# Substitutions in a minibinder against a bacterial AAA domain-containing protein

The target is a bacterial AAA domain-containing protein.

Target sequence: MPERQMVIVTGQEGAGKSTLVRALLPHTPRGARIDAEDLGQVNPWVMDDAFGELLRANVAALAENFWRAGYRTVLAGSFLDDHAEYLRFRPLVDTDAHMYVVQLCAAKPVRDLRRVRRSKPSSPQWRDRVDLACPEDASLAAAPGADYRYLRIDNDAETVAESVRRIAAAFPEVFSG

Starting binder: GSIFRKYLFSSLRTFYKIIKHLFGPEKYPSLFKENINLFKELAKKYEKIDDFLAFIDDFLIKVEKIAKRL

Co-folded model of the target and the binder:
Amino acid sequence: MPERQMVIVTGQEGAGKSTLVRALLPHTPRGARIDAEDLGQVNPWVMDDAFGELLRANVAALAENFWRAGYRTVLAGSFLDDHAEYLRFRPLVDTDAHMYVVQLCAAKPVRDLRRVRRSKPSSPQWRDRVDLACPEDASLAAAPGADYRYLRIDNDAETVAESVRRIAAAFPEVFSG
Amino acid sequence: GSIFRKYLFSSLRTFYKIIKHLFGPEKYPSLFKENINLFKELAKKYEKIDDFLAFIDDFLIKVEKIAKRL
Repeated sequence: MPERQMVIVTGQEGAGKSTLVRALLPHTPRGARIDAEDLGQVNPWVMDDAFGELLRANVAALAENFWRAGYRTVLAGSFLDDHAEYLRFRPLVDTDAHMYVVQLCAAKPVRDLRRVRRSKPSSPQWRDRVDLACPEDASLAAAPGADYRYLRIDNDAETVAESVRRIAAAFPEVFSG
Repeated sequence: GSIFRKYLFSSLRTFYKIIKHLFGPEKYPSLFKENINLFKELAKKYEKIDDFLAFIDDFLIKVEKIAKRL
């Protein structure tokens, strides 16, 4: 079995990334979960490419700490949008770590409904602008020579538990202890 | 509190992606930098997430009009 594993959950806003990451943890032997948004809480407020690099570096550093502490599988979401960002992230992570990318996909009406129901406010205009600027990514699935295993999950009409079972079927080594 | 700061953080990250999509630092570097810097200065004034979102909506309408003319 792989000694070190990282499962990256990605997808458009409203696809259910944080819900899935939280739901995966109890099923993942010797697992650890990273909430990437907590790793970027800084003062003063910054918003540029250097901050993106800092956030990725913090995720990688925390993952290393979990692996050194004896946790096998690190679960993280909401910090990578495409293959170019993956390539910037990968050199920061242990070269021997086994990488897994799970991309959540859902139709816009489903994602809109989920964004309306969550506690973070949004307007219809904000959701439309977000979706136009950050469309469904094609690059992670299509990357030639990628060093990660990839799974697409269309979750429009399935439960979080069904998504967990599909990941376990695709990546059984993540769920075996 | 911490919930507002977390929502503001995620909203600012998303706003950065929107501006990068509209202008890109490689295509229109002056407009990209100007809009990011103006947004940062104006965002400091808000204490409620709903007021901040209303500001973002109005700001983006103006930015999108500029982008359509390029």

All structures here, and all gains, losses and ties, are computed rather than measured.

## 1. L8→Q/F39→L

Q: Binder L8, in helix 1, rests on target W45; F39, in helix 2, has no steady target contact. Would you expect L8→Q/F39→L to bind more strongly or weakly than the start?

A: More weakly, by prediction. The mutant has no reliable placement. Polar glutamine may suit the tryptophan poorly, but either substitution could be responsible.

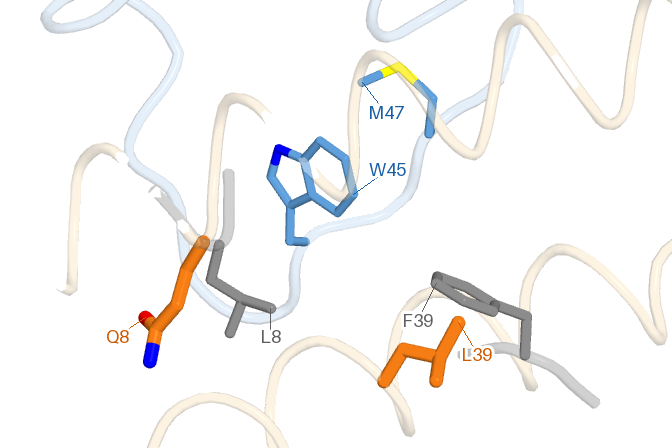
L8→Q/F39→L near target W45 and M47, with old side chains gray, new ones orange and target residues blue. Dashes in these pictures mark polar contacts in a single prediction; the text follows the consensus of the predictions, so the two can differ.

## 2. L12→K/I56→L

Q: Binder L12 touches target W45 and M47, while I56, in helix 3, touches target W126. Is L12→K/I56→L an upgrade over the running best?

A: No, it's a predicted downgrade, with no dependable binding mode. A charge in a nonpolar patch is the likelier cause, though the two substitutions aren't separated.

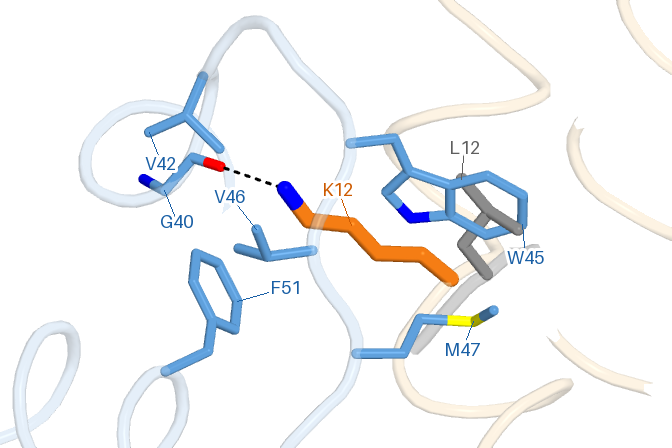
L12→K near target W45, M47 and F51.

## 3. I18→F

Q: Binder I18, in helix 1, sits among target W126, R129, V130 and A133. Is I18→F likely to hurt the interaction?

A: Yes, it likely does. The binder's position becomes uncertain. Phenylalanine is hydrophobic too, so its bulk and shape are the probable trouble.

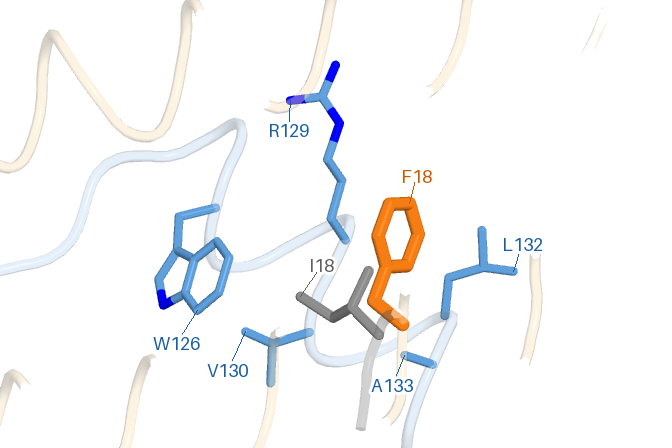
I18→F near target W126, R129, V130 and A133.

## 4. F9→H/L12→F

Q: Binder F9 meets target E37, G40, Q41, W45 and F51; L12 meets W45 and M47. Would F9→H/L12→F make a stronger or weaker binder?

A: Neither; predicted binding is comparable. H9 keeps only G40 and F51, while F12 keeps both partners, perhaps because it stays nonpolar. The start remains the running best.

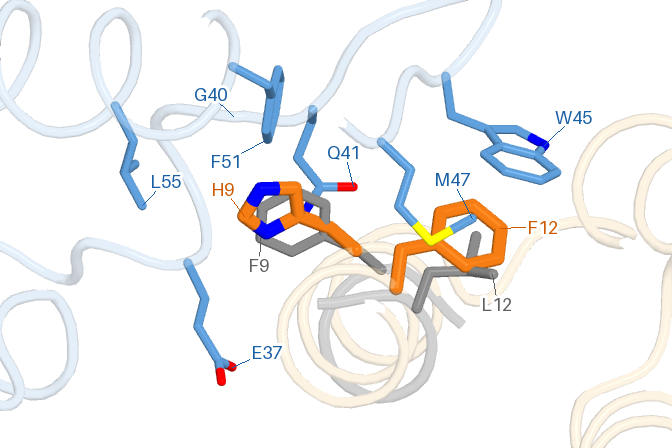
F9→H/L12→F near target G40, W45, M47 and F51.

## 5. L53→E/L60→A

Q: In binder helix 3, L53 lies against target P121, and L60 against target W126 and R129. Is L53→E/L60→A an upgrade?

A: Yes, a large predicted upgrade, and the new running best. E53 still touches P121, while A60 only grazes W126. Binder S11 gains a hydrogen bond to target K120, and L12 reaches target F51, but R5 and K6 lose contacts. These shifts don't clearly explain the gain, and neither substitution can yet take the credit.

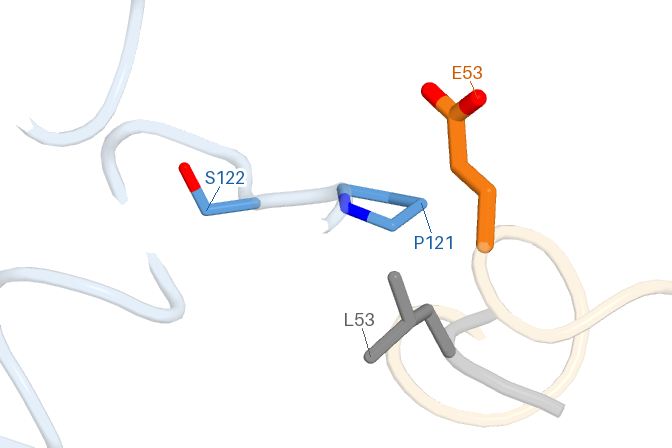
L53→E near target P121 and S122.

## 6. A60→L

Q: Binder A60 makes only glancing contact with target W126. Is A60→L likely to hurt the interaction?

A: No, it is predicted to help, and becomes the running best. Leucine reaches target Q125, W126 and R129, probably filling space that alanine leaves empty. L53→E is now the only difference from the start, so the overall gain belongs to it.

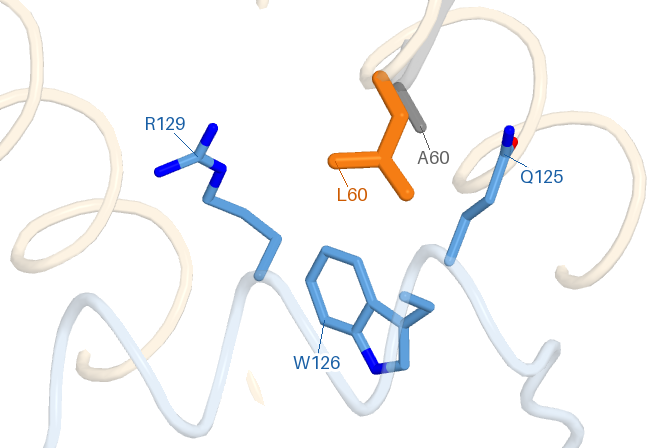
A60→L near target Q125, W126 and R129.

## 7. I18→F/F39→M

Q: Binder I18 nestles among target W126, R129, V130 and A133, and F39 now touches target W45 and M47. Stronger or weaker with I18→F/F39→M?

A: Much weaker, by prediction. M39 keeps both partners, but F18 loses V130, and binder Y16 loses its backbone hydrogen bond to target D49. Mutant 3 makes F18 the main suspect without clearing M39.

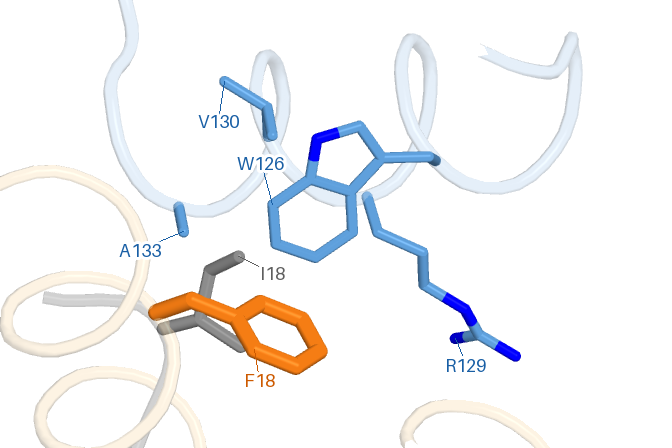
I18→F near target W126, R129, V130 and A133.

## 8. R13→Y/L22→A

Q: Binder R13, in helix 1, forms salt bridges with target D81 and E85, hydrogen-bonds to the S78 backbone and touches F79. Binder L22 leans on target R129. Is R13→Y/L22→A an upgrade?

A: No, it's a steep predicted downgrade, with no trustworthy placement. Tyrosine cannot form those salt bridges, a plausible cause, although shortening L22 may contribute.

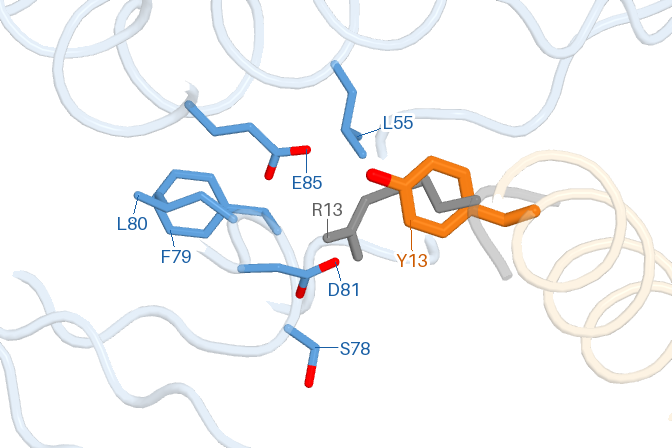
R13→Y near target S78, F79, D81 and E85.

## 9. I18→G/F52→R

Q: Binder I18 covers the target's W126 patch, and F52, in helix 3, rests on target P121. Is I18→G/F52→R likely to hurt?

A: Yes, it likely hurts badly, and no convincing complex emerges. Glycine removes a side chain and tends to loosen helices, while arginine puts charge at a nonpolar contact. Either could explain the loss.

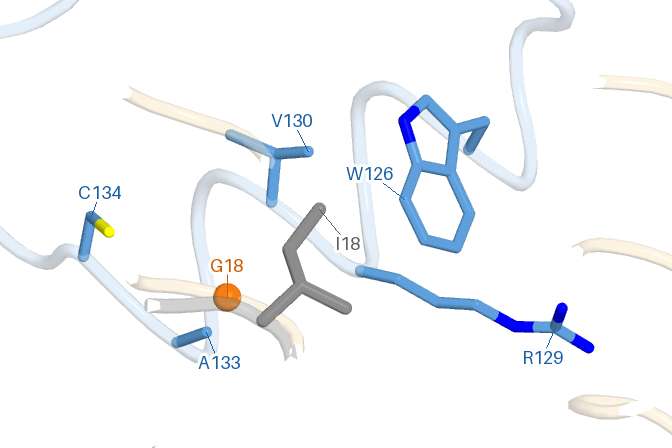
I18→G near target W126, R129, V130 and A133.

## 10. F59→W

Q: Binder F59, in helix 3, just brushes target W126. Would F59→W make a stronger or weaker binder?

A: Neither; the prediction is comparable, and the running best stands. W59 meets W126 more fully, but binder Y7 loses a hydrogen bond to target S119. The two effects may cancel.

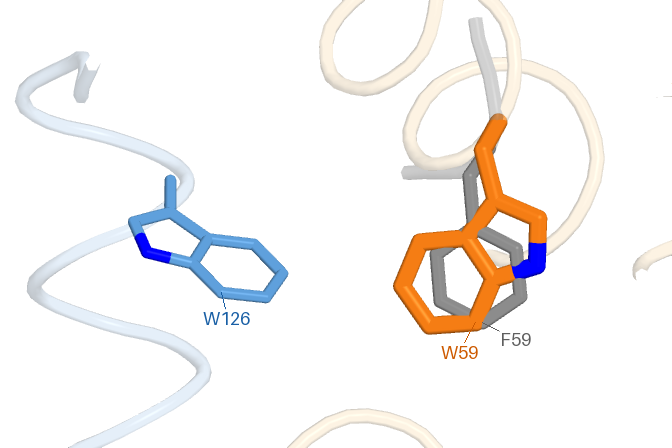
F59→W near target W126.

## 11. K40→L

Q: Binder K40, in helix 2, lies against target W45. Is K40→L an upgrade?

A: No, it's a predicted sideways move and isn't kept. L40 holds that contact, which binder R5 gains and F39 loses. Lysine's hydrocarbon stem probably already does what leucine can do here.

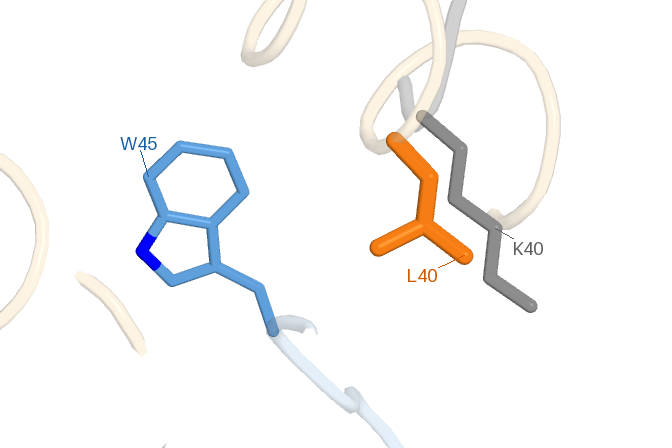
K40→L near target W45.

## 12. L22→D/F39→T

Q: Binder L22 touches target R129, and F39 touches target W45 and M47. Is L22→D/F39→T likely to hurt?

A: Yes, the predicted damage is large. D22 forms a salt bridge with R129, but T39 loses W45 and scarcely reaches M47. The new charge pair apparently cannot offset lost nonpolar contact at one or both positions.

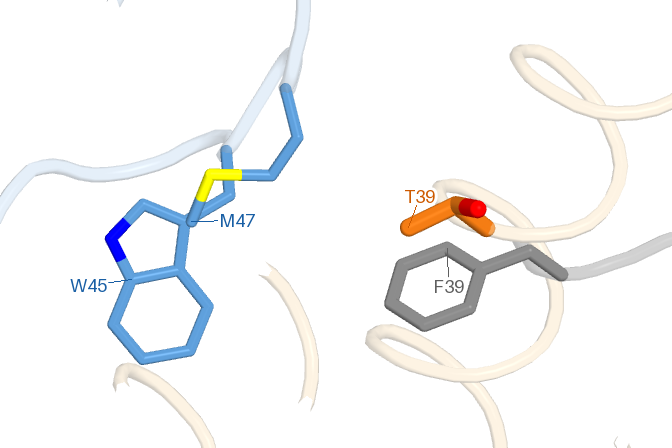
F39→T near target W45 and M47.

## 13. R13→Y/F39→Y

Q: Binder R13 pairs with target D81 and E85, and F39 lies over target W45 and M47. Stronger or weaker with R13→Y/F39→Y?

A: Far weaker, by prediction. Y39 keeps both partners, whereas Y13 trades all of arginine's contacts for one with target F51. Together with mutant 8, this points toward the lost salt bridges, though R13→Y is never tested alone.

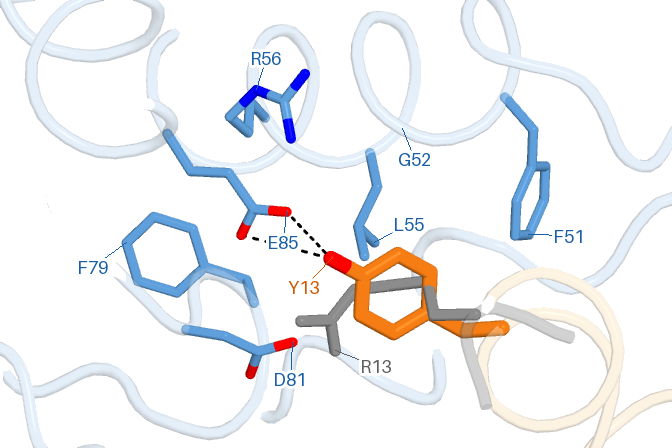
R13→Y near target F51, F79, D81 and E85.

## 14. I36→F/F52→M

Q: Binder I36, in helix 2, touches target M47, and F52 touches target P121. Is I36→F/F52→M an upgrade?

A: No, it's a large predicted downgrade. Both new side chains keep their partners, while binder I56 loses target S122 and R13 gains target L55. The contacts don't explain a drop this size.

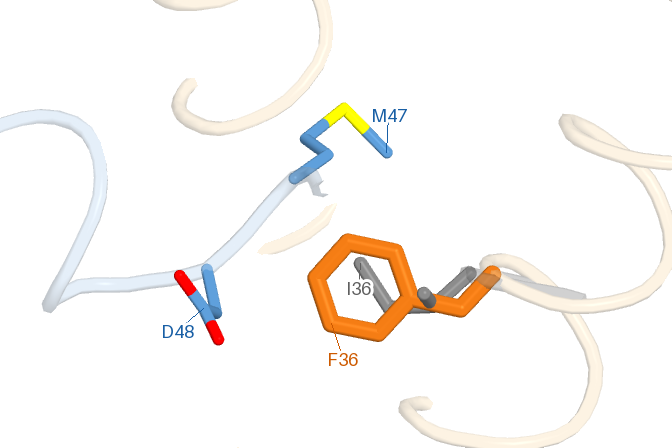
I36→F near target M47 and D48.

## 15. F9→H

Q: In the running best, binder F9 touches target Q41 and W45. Is F9→H alone likely to hurt?

A: No, the interaction probably stays about the same, so F9 remains. H9 keeps only Q41, and binder Y7 loses a hydrogen bond to target S119. As in mutant 4, full contact from this ring seems dispensable.

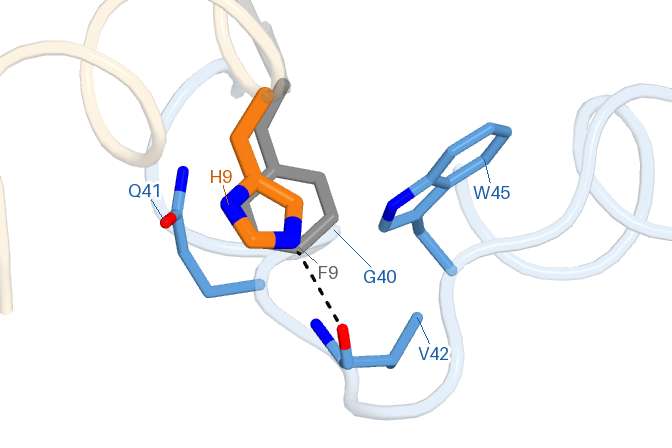
F9→H near target Q41 and W45.

## 16. E64→S

Q: Binder E64, in helix 3, forms a salt bridge with target R129. Would E64→S make a stronger or weaker binder?

A: Neither; predicted binding is comparable, and E64 stays. Serine hardly reaches R129, so the bridge probably contributes little, as is common where water competes for the charges.

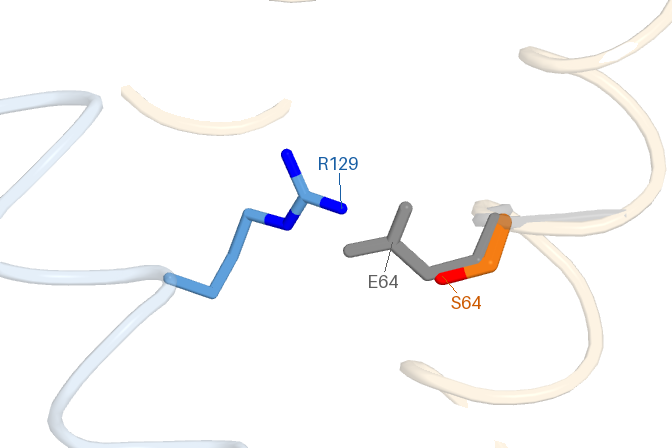
E64→S near target R129.

## What this target wants from a binder

The best design is mutant 6, which differs from the start only by L53→E. It is predicted to bind far better, with a confidently modelled interface.

Final binder: GSIFRKYLFSSLRTFYKIIKHLFGPEKYPSLFKENINLFKELAKKYEKIDDFEAFIDDFLIKVEKIAKRL

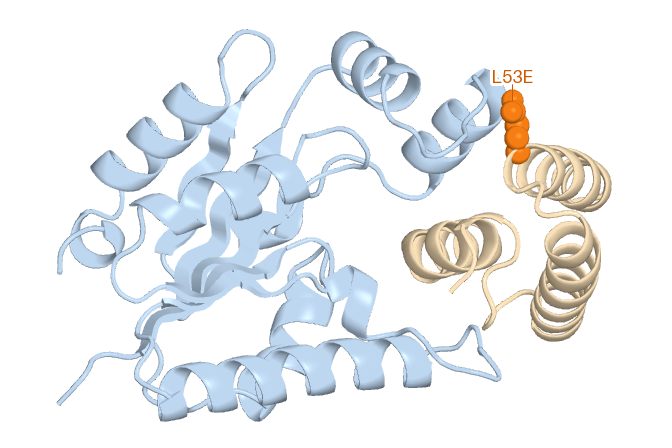
The final complex, with the target pale blue, the binder pale orange and the L53→E side chain as orange spheres.

The predictions favor nonpolar cover for two target patches. Binder L8, L12, I36 and F39 cover the W45/M47 patch, while I18, L22, I56 and L60 cover the one around W126 and R129. The clearest preferences are isoleucine over phenylalanine at 18 and leucine over alanine at 60.

They also favor arginine at binder position 13, facing target D81 and E85 alongside K17. Beside target P121, they favor keeping F52 and having glutamate rather than leucine at 53, for reasons the contacts leave open. Binder Y7, S10 and S11 hydrogen-bond to target S119 or K120, and Y16 to D49, though none is tested by substitution.

Binder positions 9, 40, 59 and 64 tolerate the substitutions tried, without predicted gain. The predictions argue against extra bulk at 18 and, less firmly because those substitutions come in pairs, against removing the charge at 13 or putting small, polar or charged side chains into the nonpolar patches.